Replacing residues in a nanobody against FluMu gp41

The binder covered a helical face of Mu-like prophage FluMu protein gp41, from Betaproteobacteria, along with an N-terminal strand and the loop following the helix. All structures and binding effects described here came from computation rather than measurement.

Target sequence: MNETIKGELKYGVEFPAGSEQYHYDFEMRLGTVEDHIDVYERPDILGGGVSNMRVNTALLALCLVSLGTVPTESITPELLGSAVSDDFDLLQAAQDALKKKRLRPKPESGSAKSDSQPPSSDSTESGKSDSAA

Starting nanobody (VHH): EVQLVESGGGLVQTGGSLRLSCTASGSIFSFNTIGWYRQVPGTQYELVAGILLGYMYVYEDSVKGRFTISRDNAKNTLYLQMNSLKPEDTGMYYCAGGRSNDDFDSWGQGTQVTVSS

The two are predicted to dock like this:
């Protein structure tokens, strides 16, 4: 189990619909490639023609460990689709903060720069013909 | 690119206090996320405290009630007030921030905090 971030939504999400019961407290885990696969295999996404926002909303819903007292099975992309956009941005910021925990550890603090160990995992050599299957 | 520079670390006795500062070369309020991470070198980073979207304050459970993150608009500076320090708080503390979900992150170079028994 990966570490999580606990936070509070600013405007909250109503559940059940029409109840005027708003949920604010959340716990978020870091999304994985497997979570993305699960999202892309959803019937409403698999056929294509959907926006990145639709996909990202589904991913965030999958990564919420909890949202107030909403039952886990009711934390759905449709529910998060009812959130104010500021709260969507907050959930995304929680993902970004979680990603920093997974950066390559530094062996020592120090000098201004090191060319040998970039903080990103995107060190891909281009120009060679490697097919990904 | 906004550069971040940490200061204020040092050696302190158990139960003591330190205040870390992080000064930015640009607006610190332009970050969607900004906060303090710590590590023992060669280990994973721990998010100590953070401010998300300028209003959501998050703290690692073991520092809640002891540490306070804050910002000073006029000085373009992020602070971490650390009280009731324990030996397990020993580590390198980094100021880090990102402007958007997809933008390049900024890291400081770190400031060492050592808490002696």

Residues are numbered sequentially along each chain, without an antibody numbering scheme. The target's helical face presented nonpolar L90, A93, A94 and A97 among charged D89, D96, K100 and K101. The nanobody's CDR2 reached both helix and strand, while its framework lay against the helix end and loop. Each step was compared with the parent sequence, the best design up to that point.

Step 1. The variant with T to W at position 33, in CDR1, was modelled as a seemingly weaker binder than the parent sequence. Threonine had only grazed target A93 and K100, and tryptophan gave no reliable pose. Its large ring probably lacked room against the helix.

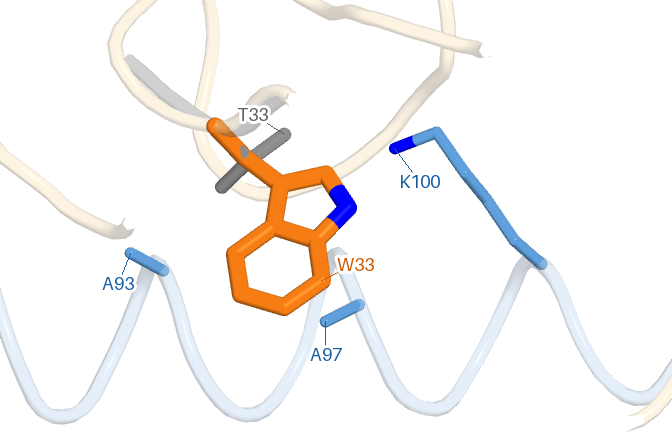
T to W at position 33, overlaid on the parent's pose near target A93, A97 and K100, with the old side chain gray, the new one orange and target residues blue. Each close-up shows one of several predicted models, with close polar atoms joined by dashes; the text counts only contacts that most of the models share.

Step 2. Predicted affinity after T to V at position 33 stood above that of the parent sequence. Valine packed against target A93 and A97, and binder Y37 and L47 gained contact with target K101. Exchanging a hydroxyl for a methyl at nearly constant size probably suited the two alanines. The replacement was carried forward.

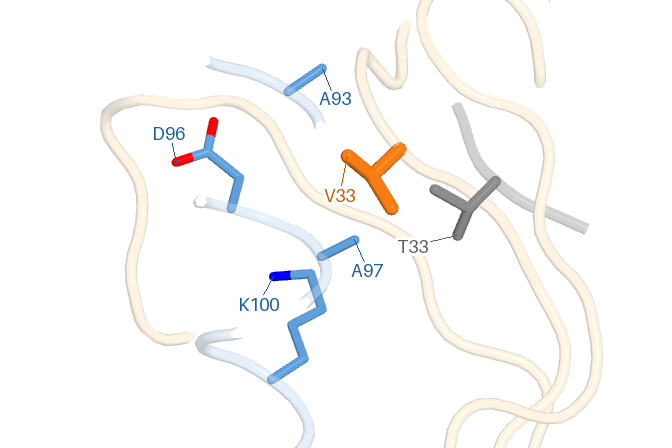
T to V at position 33, with target A93, D96, A97 and K100.

Step 3. With L to T at position 52, in CDR2, predicted binding went down sharply. Leucine had covered target L90, A93 and A94, whereas the variant could not be placed with confidence. Shorter, polar threonine was presumably a poor match for this hydrophobic patch.

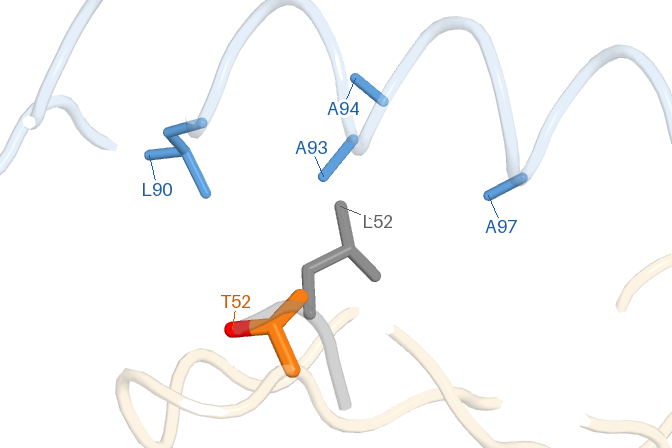
L to T at position 52, overlaid on the parent's pose near target L90, A93, A94 and A97.

Step 4. A variant combining M to S at position 56 with N to S at position 101 was predicted to bind more strongly than the parent sequence. In CDR2, S56 kept methionine's contact with target L90 but lost those with G7 and E8. In CDR3, S101 met target D96, where asparagine had made no lasting contact. The pose shifted, and binder W107 reached target K100. Both replacements were kept, though their contributions could not be separated.

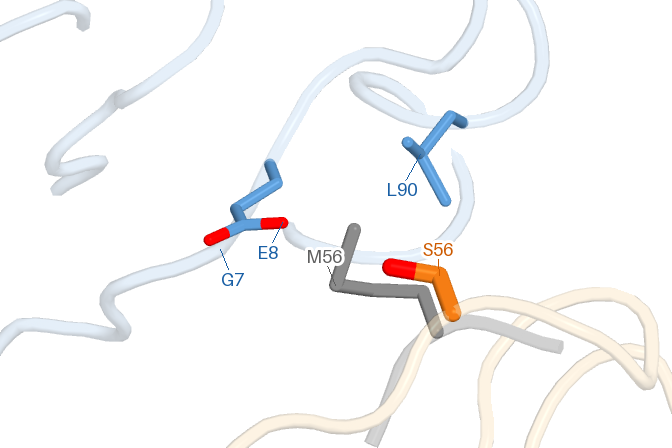
M to S at position 56, with target G7, E8 and L90.

Step 5. Carrying L to K at position 53, G to L at 54, S to D at 101 and F to N at 104, the binder formed a weaker predicted interaction than the parent sequence. K53 retained leucine's contacts with target D89, L90 and A93, while L54 and N104 made no steady contact. Binder D101 lost serine's contact with target D96, possibly through charge repulsion. The pose moved, adding two hydrogen bonds but taking binder L52 and S56 off target L90.

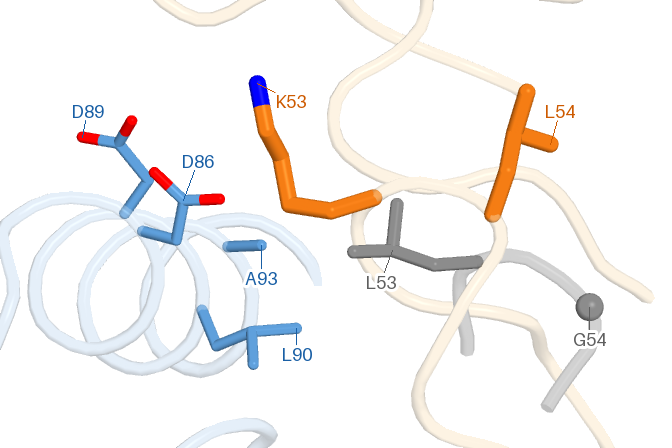
L to K at position 53 and G to L at 54, with target D86, D89, L90 and A93.

Step 6. The variant with V to D at position 33, L to I at 52, Y to G at 55 and F to P at 104 appeared a much weaker binder when modelled. No dependable pose emerged. Aspartate put a negative charge where valine had touched target D96, isoleucine reshaped the group covering target L90, and glycine removed the ring resting on target K10. Any of these could have contributed.

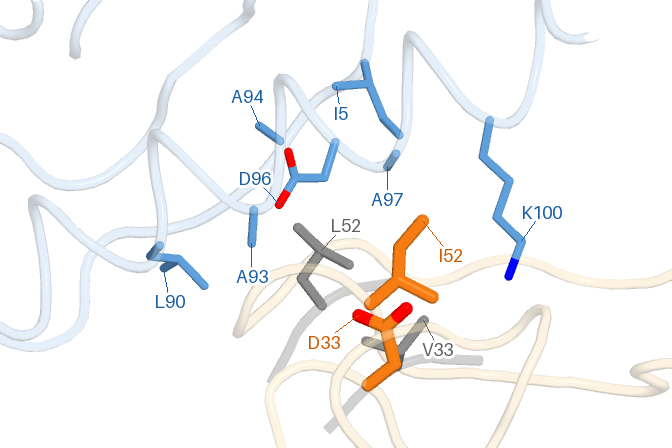
V to D at position 33 and L to I at 52, with target residues including L90, A93, D96 and A97.

Step 7. Computed affinity after G to S at position 98, in CDR3, stood above that of the parent sequence. Glycine had scarcely reached target K100, whereas serine hydrogen-bonded to it. Binder D105 also packed against that lysine, although V33 lost contact with target D96. A small hydroxyl seemed a good partner for the lysine's amino group, and S98 was retained.

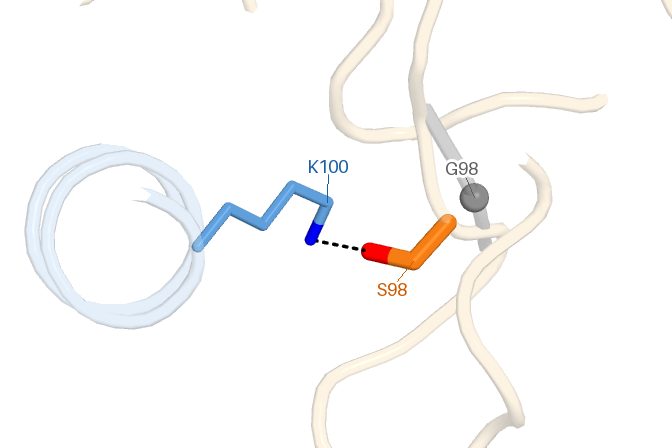
G to S at position 98, with target K100.

Step 8. With V to I at position 33, S to N at 56, S to E at 98 and S to D at 100, predicted binding fell steeply. I33 still covered target A93 and A97, N56 added a hydrogen bond to the backbone of target E8, and binder D100 made no stable contact. E98 formed a salt bridge with target K100 but sat close to target D96. That repulsion may have outweighed the gains, though the pose also shifted and binder D105 stopped packing against target K100.

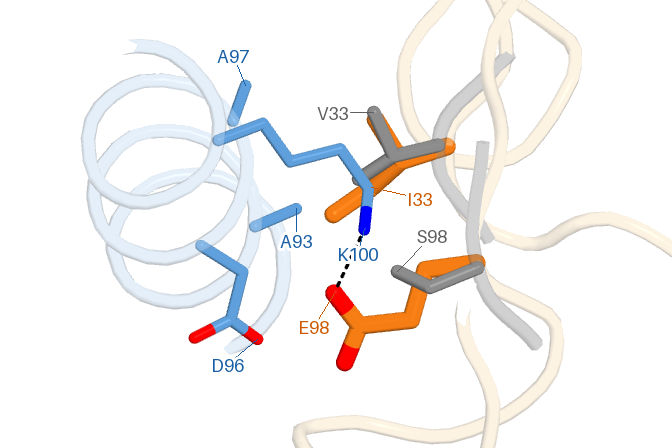
V to I at position 33 and S to E at 98, with the parent overlaid on the new pose near target A93, D96, A97 and K100.

Step 9. A variant combining V to W at position 33 with L to V at 53 was predicted to bind far less strongly than the parent sequence. Its placement on the target was uncertain. Tryptophan probably crowded the helix, as in step 1, and valine may have fallen short of target D89, L90 and A93, which leucine had reached.

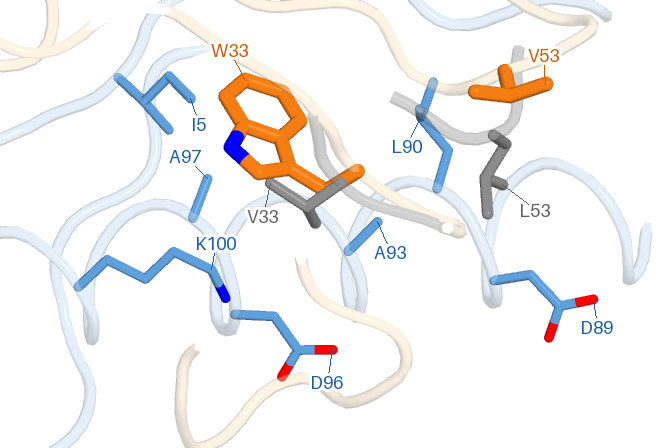
V to W at position 33 and L to V at 53, overlaid on the parent's pose near target D89, L90, A93 and A97.

Step 10. Carrying F to S at position 29, S to T at 30, V to I at 58 and F to P at 104, the binder formed a stronger predicted interaction than the parent sequence. Only position 58 steadily touched the target, packing against I5 both before and after. The pose adjusted, and binder V33 regained target D96. Isoleucine's extra carbon may have helped, but the contacts did not clearly explain the gain. All four replacements were carried forward.

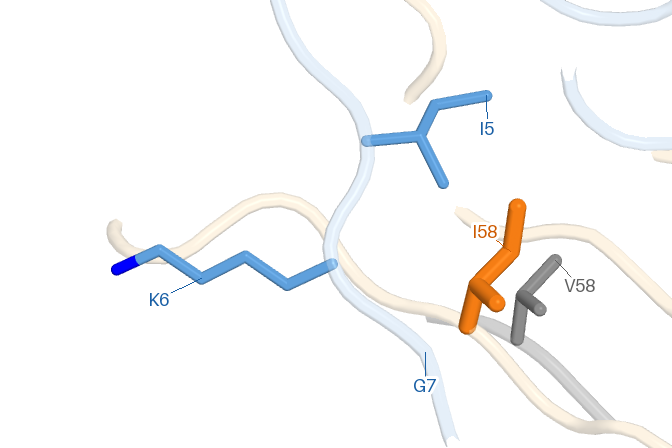
V to I at position 58, with target I5, K6 and G7.

Step 11. The variant with L to I at position 52 and L to R at 53 was, by the model, a much weaker binder. The two leucines had jointly covered target L90 and A93, and no trustworthy pose remained without them. Either isoleucine's branching near the backbone or arginine's charged bulk could have disturbed the fit.

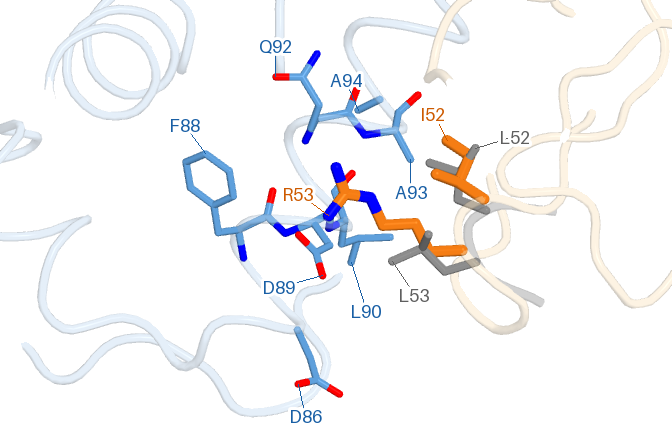
L to I at position 52 and L to R at 53, overlaid on the parent's pose near target D89, L90, A93 and A94.

Step 12. Predicted affinity after L to P at position 52, L to I at 53, G to N at 97 and S to W at 101 stood far below that of the parent sequence. The model settled on no clear pose. Proline may have distorted CDR2, and tryptophan removed the hydroxyl that by then hydrogen-bonded to target D96, but no single cause was isolated.

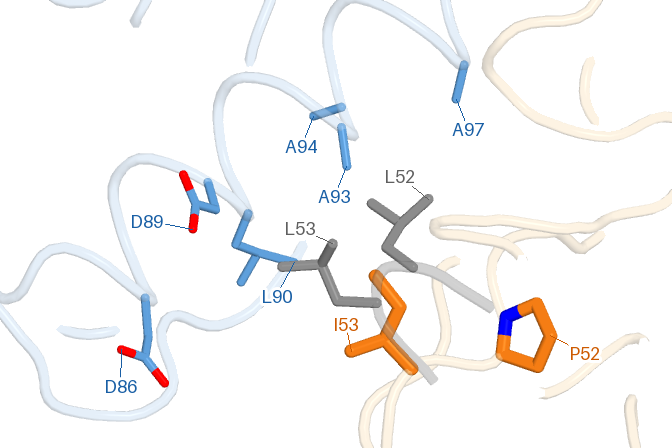
L to P at position 52 and L to I at 53, overlaid on the parent's pose near target D89, L90, A93 and A94.

Step 13. With V to I at position 33, L to F at 52, L to F at 53 and S to Y at 100, computed binding dropped markedly. The variant had no convincing pose. All four side chains grew, three of them where the parent already packed against the target helix, suggesting that hydrophobicity could not make up for excess bulk.

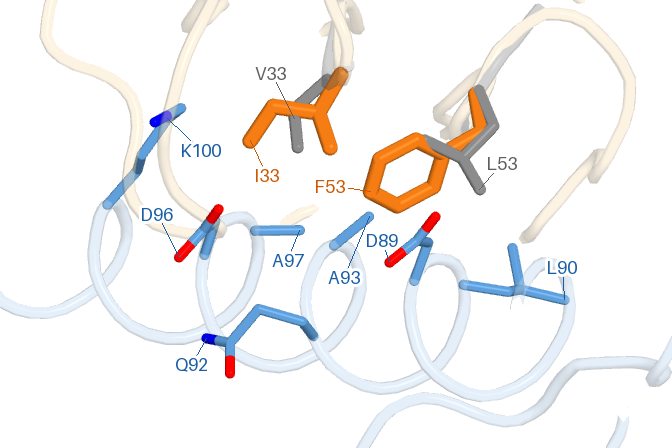
V to I at position 33 and L to F at 53, overlaid on the parent's pose near target D89, L90, A93 and A97.

Step 14. The variant with L to N at position 53 was predicted to bind less strongly than the parent sequence. Leucine had packed against target D89, L90 and A93, but asparagine only brushed these and D86. The pose shifted, and binder Y45 lost target P105. A polar amide apparently could not reproduce leucine's nonpolar packing.

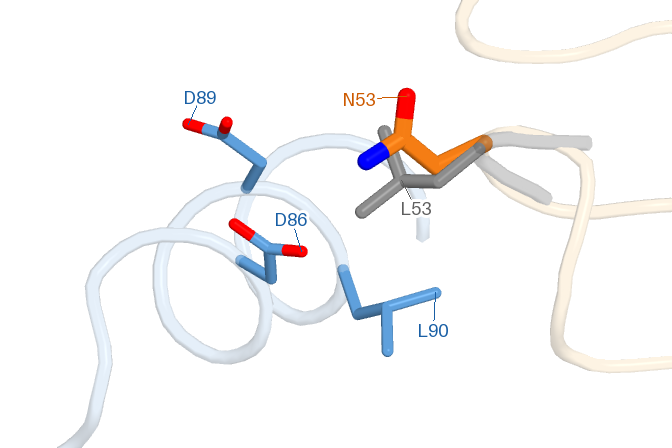
L to N at position 53, with the parent overlaid on the new pose near target D86, D89 and L90.

Step 15. Carrying V to E at position 33, the binder formed a weaker predicted interaction than the parent sequence. Glutamate kept contact with target A93, D96 and A97 and made a salt bridge to K100. However, the pose moved, binder S98 lost its hydrogen bond to that lysine, and binder Y37 left target K101. Placing a carboxylate beside the target's alanines and D96 probably cost more than the salt bridge returned.

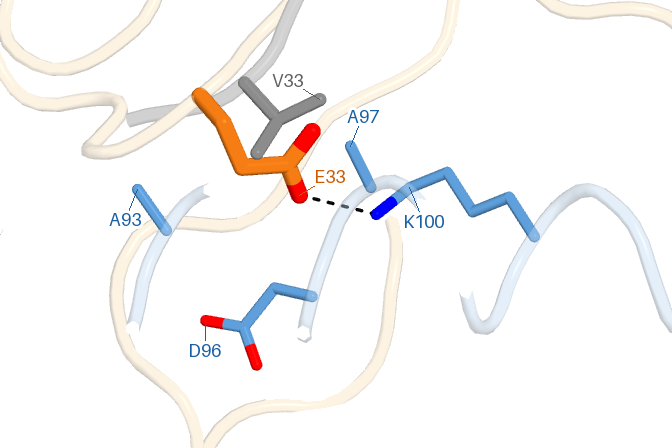
V to E at position 33, with target A93, D96, A97 and K100.

The best design overall came from step 10 and combined the replacements of steps 2, 4, 7 and 10. It had a confidently modelled interface and was predicted to bind far better than the starting nanobody.

Final sequence: EVQLVESGGGLVQTGGSLRLSCTASGSISTFNVIGWYRQVPGTQYELVAGILLGYSYIYEDSVKGRFTISRDNAKNTLYLQMNSLKPEDTGMYYCAGSRSSDDPDSWGQGTQVTVSS

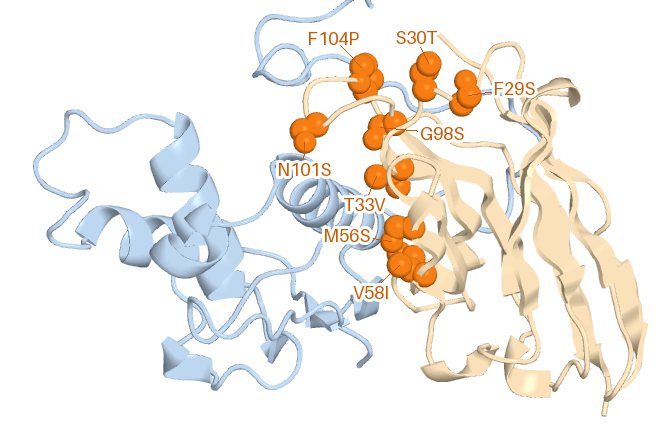
The final complex, with the target pale blue, the binder pale orange and side chains differing from the start as orange spheres.

Against this target, the predictions favored closely sized nonpolar side chains on the helix: valine at binder position 33 over target A93 and A97, and leucines at 52 and 53 around target L90 and A93. They favored small hydroxyls facing the charged residues, with binder S98 bonding to target K100 and, less directly tested, binder S101 to target D96. Binder S56 on target L90 and I58 on target I5 were supported only in combinations. Framework Y37, Y45, L47 and W107, together with salt bridges from binder D61 to target K6 and binder D105 to target K100, completed the interface but were never varied. The predictions argued against large aromatics at position 33, polar substitutes for either leucine, and new acidic side chains near target D96, even when these gained a salt bridge with target K100.